User: The target is a DUF1877 domain-containing protein from Moraxella: MGMYASYYAIDDSQAKEYKALLSNNDDDSVEEFFENLEELDDNIDDEDFANLDKLWDGLHFLLTGFASYDDEDEVKTPEQIALYQGFFGTDALSDEGVYLLDADNVANVVNALNKVDIDKLIKQADFTKFEEADIYPSIWDDEDECDEIGEELAEYFEKFKRFYQNVLKNNRSVLIVIC

The starting binder is a nanobody, numbered sequentially rather than by an antibody scheme: EVQLQASGGGLVQAGGSLRLSCAASGRTSRVFQMAWFRQAPGKEREFVTAILLYNGHASYTDSVKGRFTISRDNAKNTVYLEMNSLKPEDTAVYYCATRRGFSPGIRKKPEDYKYWGQGTQVTVSS

Predicted complex (target, then binder):
């Protein structure tokens, strides 16, 4: 079972369409949404799209220090909150893993991403803590793969940051699909 | 639609063990979380445990920690609840429940779950 995270820069009319389509939260509307998403995938410009593959959970944990499923009441910093929102949005459009980050929140995400020294975080990372925290996917205990995983995380981080910088520049929202 | 089939309940003496199972069928491709709830007579349905199917992370209500273990078999679309050191207060109808789609956290309220099994009775005698 593979779970992939995809990020789409969208404008207000697209956001309204997706909200309307998904408002009933029924199986037929969700299926129609995913059919429409295939068309968006086929037509979207590279700069308006980012794919974190299966590394979305690991990148989030690396940047923020807490797991995506974390339900503890610990206080998060504004930067931790902004980073979380960059991965998972501020608004659920469906129970089926579709989220939205409104344009008003994009600047906070970009500011937080710009403060990250990804090379330092990767150098200091202890991937055994990723495995202890049940971070998806369960690849973090393979010592032979650590350097390659670190290189992939850095590459995905730079794509993610570049994507968000472009979203902010064009004053757009982000459609987030994790499935 | 997702259909859930729960089984494995029964009558057992205090201190005993039972194993419940819940098999999912239908449109299961985006089923990423499965839970057990229980309802004792005259009480509201309460959260017992849940597991995230994509990473195996589980959460338990305090009264069952250390005694109950939830596990998954993704190839069979089935979760299991191993109940050990059973107590009379564990007596209830046990319901499995699920939802489709990713959620970053374990959902613990009945209204967070769309699909429900019919329930299986667990009775623990003293």
């Amino acid at each position: 079972m593979g779970m992939y995270a995809s990020y789409y820069a969208i404008d207000d009319s697209q956001a309204k369409e997706y909200k309307a389509l998904l408002s009933n939260n029924d199986d037929d509307s969700v299926e129609e949404f995913f059919e429409n998403l295939e068309e968006l995938d086929d037509n979207i410009d590279d700069e308006d799209f980012a794919n974190l593959d299966k590394l979305w959970d690991g990148l989030h944990f690396l940047l923020t220090g807490f797991a995506s499923y974390d339900d503890e009441d610990e206080v998060k910093t504004p930067e931790q909150i902004a980073l979380y929102q960059g991965f998972f949005g501020t608004d659920a459009l469906s129970d089926e893993g579709v989220y939205l980050l409104d344009a008003d929140n994009v600047a906070n995400v970009v500011n937080a991403l710009n403060k990250v020294d990804i090379d330092k975080l990767i150098k200091q990372a202890d991937f055994t803590k990723f495995e202890e925290a049940d971070i998806y996917p369960s690849i973090w205990d393979d010592e032979d793969e650590c350097d390659e995983i670190g290189e992939e995380l850095a590459e995905y981080f730079e794509k993610f940051k570049r994507f968000y910088q472009n979203v902010l520049k064009n004053n757009r929202s982000v459609l987030i699909v994790i499935c | 639609e997702v259909q859930l089939q729960a089984s494995g309940g029964g009558l057992v003496q205090a201190g005993g063990s039972l194993r419940l199972s819940c098999a999912a069928s239908g449109r299961t491709s985006r089923v990423f979380q499965m839970a057990w709830f229980r309802q004792a007579p005259g009480k509201e349905r309460e959260f017992v445990t849940a597991i995230l199917l994509y990473n195996g992370h589980a959460s338990y209500t305090d009264s069952v920690k250390g005694r109950f273990t939830i596990s998954r078999d993704n190839a069979k679309n089935t979760v299991y609840l191993e109940m050990n050191s059973l107590k009379p207060e564990d007596t209830a109808v046990y319901y499995c429940a699920t939802r489709r789609g990713f959620s970053p956290g374990i959902r613990k309220k009945p209204e967070d779950y769309k699909y429900w099994g019919q329930g299986t009775q667990v009775t623990v005698s003293s």

Where does it sit?

Reply: Its CDR3 places F102 in a hydrophobic pocket formed by target M3, W56, F88, Y99 and I178. Basic binder residues pair with target D27, D71, D95 and E96, while CDR2 meets target Y69, D134 and Y136. All structures and binding changes here are computed predictions, not measurements.

User: Characterise the effect of binder mutations V31D, N55F and R100A.

Reply: Unfavourable: predicted binding suffers greatly, with no reliable pose. Binder V31 only grazes target M1, but N55 hydrogen-bonds to the target's D134 backbone, and R100 forms salt bridges with target D27 and E96. Removing a positive charge while adding a negative one probably suits this acidic surface poorly.

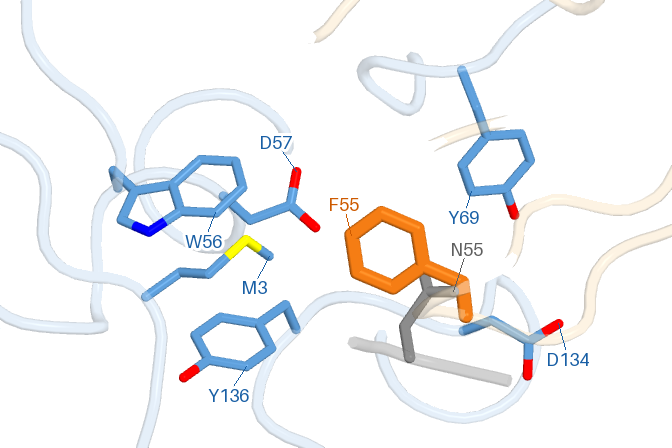
N55F near target Y69, D134 and Y136, with the old side chain gray, the new one orange and target residues blue. Here and below, any dashes link polar atoms that lie close in one sampled model; the text counts only contacts that most of the models share.

User: Determine whether binding rises after H57W, R100Y and G101R.

Reply: No, it is predicted to fall steeply, and placement becomes uncertain. Tyrosine cannot keep R100's salt bridges, and tryptophan may disrupt H57's hydrogen bond to target D134. Binder G101 lies against target D95, E96 and G97, where arginine may not fit.

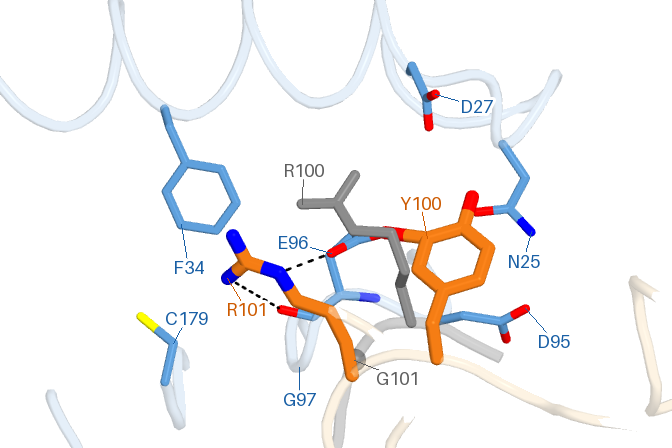
G101R and R100Y near target D27, D95, E96 and G97.

User: Does binding survive F32Y, R100K and S103N intact?

Reply: Yes, predicted binding is about the same, so the starting design remains the current lead. Binder Y32 keeps target M1 and M3 but loses C179, and N103, like serine, brushes target Y99. K100 rests against target E96 without arginine's salt bridges, suggesting that positive charge may suffice there.

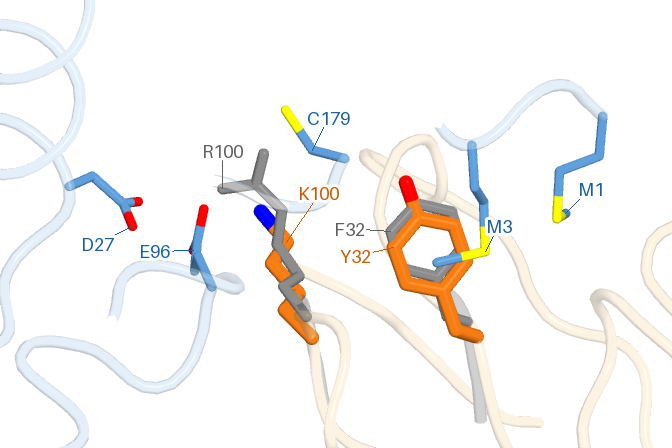
F32Y and R100K near target M1, M3, D27 and E96.

User: What is the effect of R30F, Y54F and P104G?

Reply: Strongly unfavourable: modelled binding suffers, and no dependable pose emerges. R30F removes a salt bridge to target E96, and Y54F takes the hydroxyl from a ring lying against target M3 and Y136. P104G may loosen a backbone that hydrogen-bonds to target Y69. Any could be responsible.

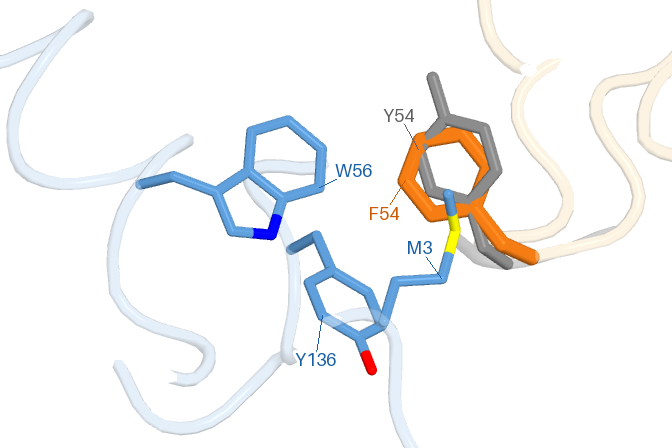
Y54F near target M3, W56 and Y136.

User: Does binding rise after Y54F, R99I and K114Y?

Reply: No, it falls sharply in the prediction, leaving the pose unresolved. Besides Y54's hydroxyl, the binder gives up the charges that pair R99 with target D95 and K114 with target D27. Poorer charge matching is a plausible cause.

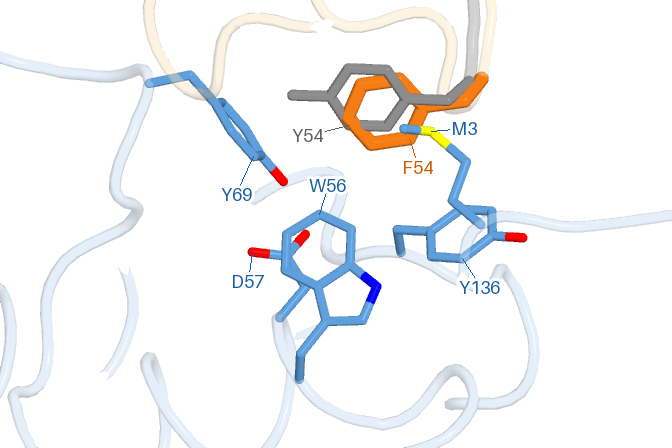
Y54F amid target M3, W56, D57, Y69 and Y136.

User: Does binding hold up under I106F?

Reply: Yes, and it is predicted to improve. Binder I106 has no consistent partner, whereas F106 packs against target Y69, probably because the larger aromatic side chain reaches further. Target Y99 now packs with binder P104 instead of F102, and binder F32 leaves target M1. This becomes the current lead.

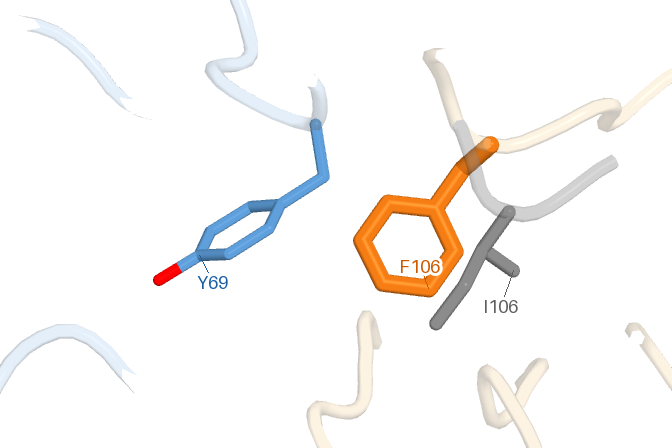
I106F beside target Y69.

User: Characterise the effect of R27L, S29F and S103A.

Reply: Neutral: predicted binding is essentially unaltered, so these are not kept. R27L removes a salt bridge to target D27, F29 finds no lasting contact, and A103 still skims target Y99. Binder R30 trades its salt bridge with target E96 for contacts with target M1 and G2, perhaps offsetting the losses.

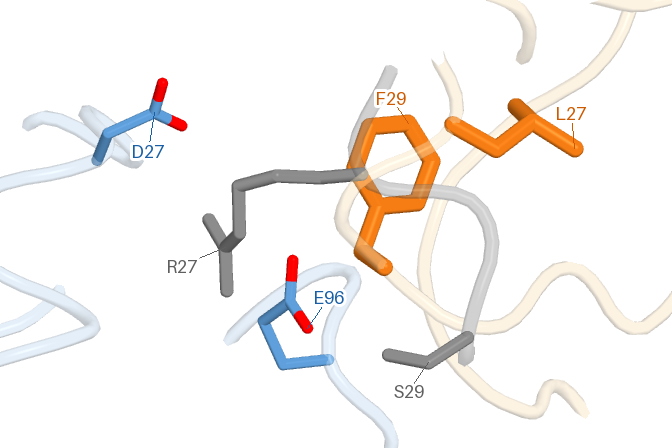
R27L and S29F with target D27 and E96.

User: Determine whether binding rises after R30Q, H57T and R107Y.

Reply: No, computed binding falls heavily, without a trustworthy pose. Glutamine lacks the charge R30 offers target E96, and threonine may be too short to replace H57 against target Y69 and D134. Binder R107 only brushes target Y99, so its contacts explain little.

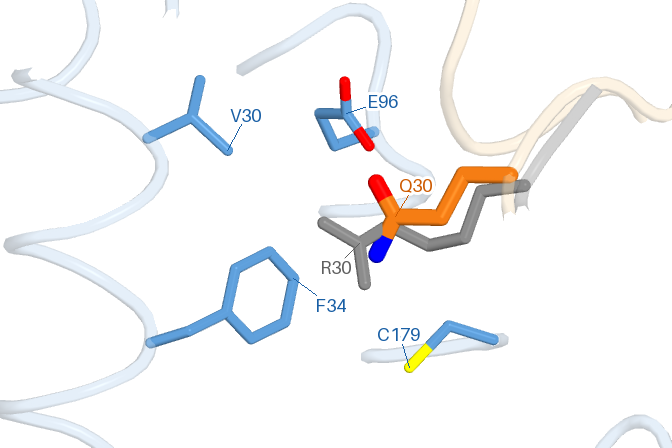
R30Q, laid onto the earlier design's pose, near target F34 and E96.

User: Does binding survive Y54N, F102Y and R107N intact?

Reply: No, it is expected to weaken greatly, and the new contacts are uncertain. Y54N removes the ring against target M3 and Y136. F102Y brings a hydroxyl to the target's hydrophobic pocket, where burying it could be costly. This trial cannot separate the mutations.

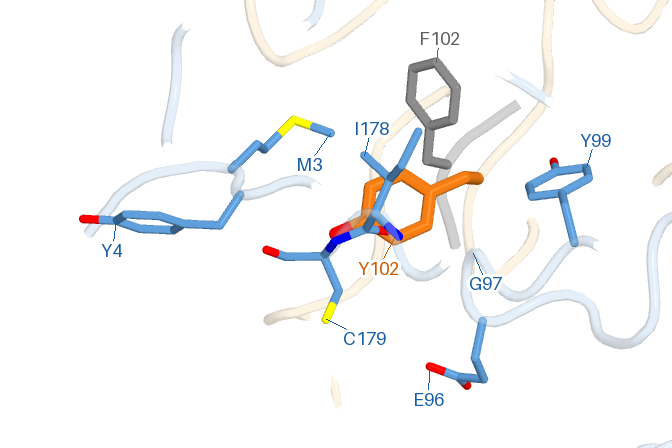
F102Y, laid onto the earlier design's pose, near target M3, Y99 and I178.

User: How does H57L alone affect binding?

Reply: Very unfavourably: predicted binding suffers, and the binder has no settled placement. H57 packs against target Y69 and D134 and hydrogen-bonds to the latter. Leucine offers similar bulk but no side-chain hydrogen bond, so histidine's polarity or flat shape appears important.

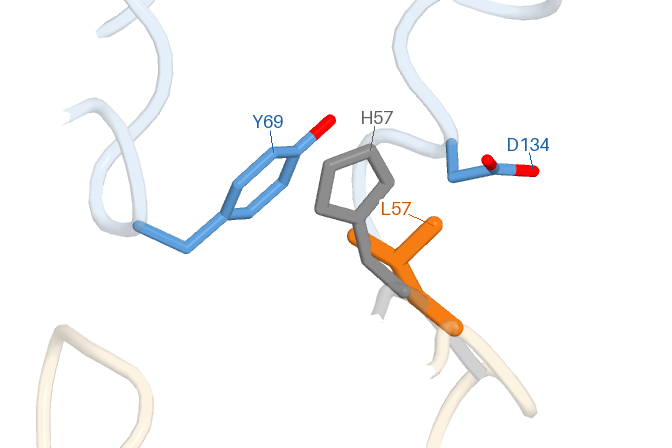
H57L beside target Y69 and D134.

User: Does binding rise after R27L, Q33R and S103A?

Reply: Yes, predicted binding rises, making this the current lead. L27 loses the salt bridge to target D27, R33 has no stable contact, and A103 still grazes target Y99. The gains lie elsewhere in CDR3: G105 forms a backbone hydrogen bond with target S68, F106 moves from target Y69 to D71, and R107 pairs with target E72. R27L and S103A are neutral alongside S29F, so Q33R may help indirectly, though it is not tested alone.

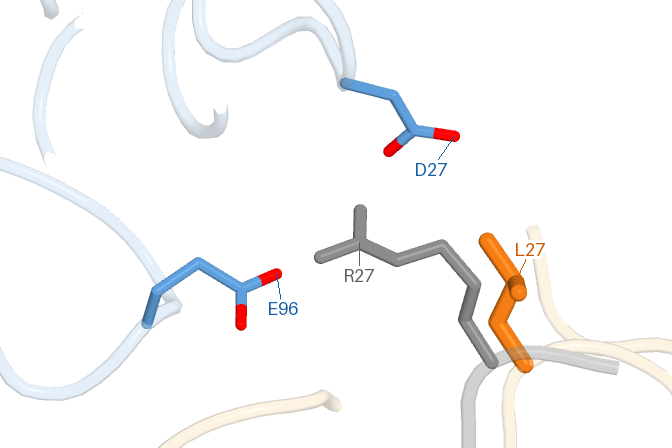
R27L near target D27 and E96.

User: Does binding withstand L27R, A103P and D112E?

Reply: No, it weakens severely in the prediction, with no convincing pose. Earlier leads tolerate binder R27, and D112 has no regular partner, so contacts explain little. Proline at 103 might distort the backbone beside F102.

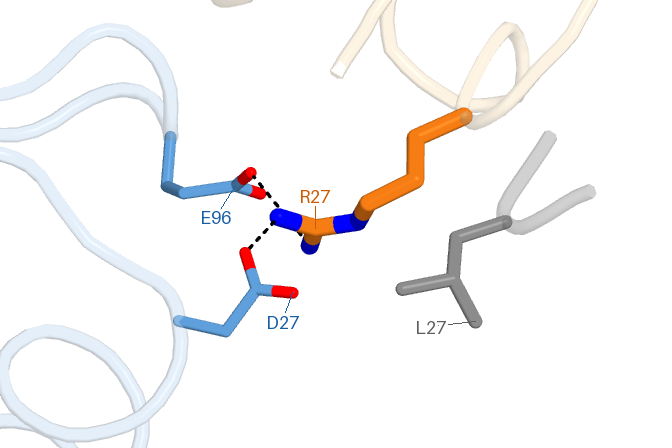
L27R near target D27 and E96.

User: Characterise the effect of R30M, H57R and G105M.

Reply: Unfavourable: modelled binding suffers greatly despite new contacts. Binder R57 forms a salt bridge with target D134 and hydrogen bonds with Y69 and E132, while binder M105 adds packing against target E72 and Y84. However, M30 loses arginine's hold on target E96, and binder R107 loses target E72. Those losses may outweigh the gains.

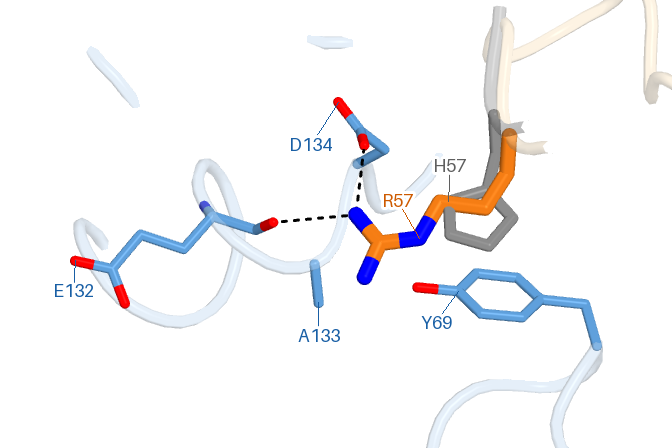
H57R near target Y69, E132, A133 and D134.

User: Determine whether binding rises after P104F.

Reply: No, it is predicted to fall a long way, leaving no clear pose. Binder P104 nestles against target Y84, F88 and Y99. Phenylalanine probably crowds that space or sacrifices the loop shape that proline imposes.

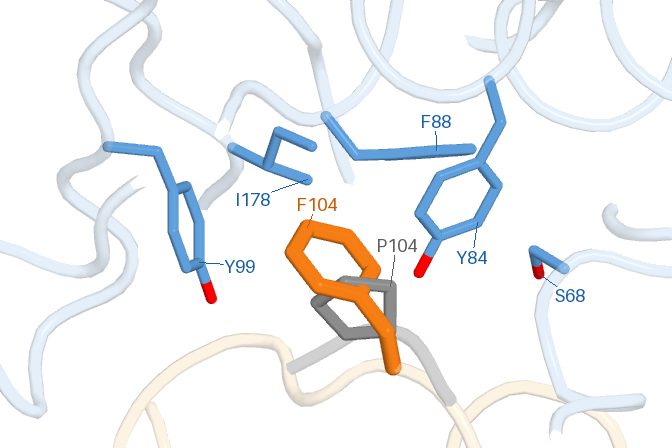
P104F near target Y84, F88 and Y99.

User: Does binding survive Y54F, H57R and A103P intact?

Reply: No, predicted binding weakens drastically, and placement is unreliable. The mutations alter CDR2's contacts with target Y136 and D134 and constrain CDR3 beside target Y99. Each also appears in another unfavourable combination, but never alone, so the cause stays open.

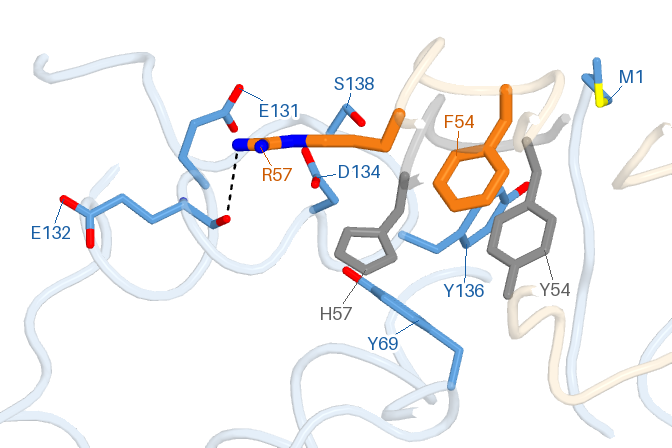
H57R and Y54F near target Y69, D134 and Y136.

User: Which design comes out best overall?

Reply: The one carrying R27L, Q33R, S103A and I106F. It is predicted to bind far better than the start, with moderate confidence in its interface.

Its sequence is: EVQLQASGGGLVQAGGSLRLSCAASGLTSRVFRMAWFRQAPGKEREFVTAILLYNGHASYTDSVKGRFTISRDNAKNTVYLEMNSLKPEDTAVYYCATRRGFAPGFRKKPEDYKYWGQGTQVTVSS

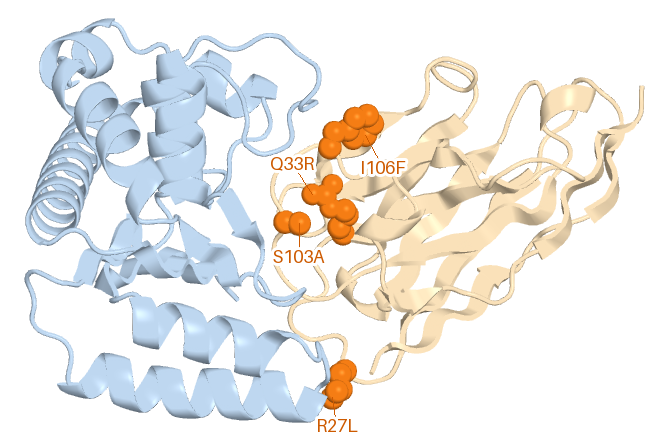
The final complex, with the target pale blue, the binder pale orange and side chains that differ from the start as orange spheres.

User: What does this target want from a binder?

Reply: The predictions favour a hydrophobic centre ringed by positive charge. Single mutations give the clearest evidence: histidine over leucine at binder 57, proline over phenylalanine at 104, and phenylalanine over isoleucine at 106.

Contacts and combined mutations also support binder F102 in the pocket, Y54 against target M3 and Y136, and polar N55 beside target D134. Basic side chains at binder 30, 99 and 100 match target D95 and E96, while those at 107 and 108 match target D71, E72 and D73.

The predictions discourage stripping charge from binder 30, 99 or 100 and placing proline at 103, though that evidence comes only from combinations. Extra contacts alone do not ensure better predicted binding.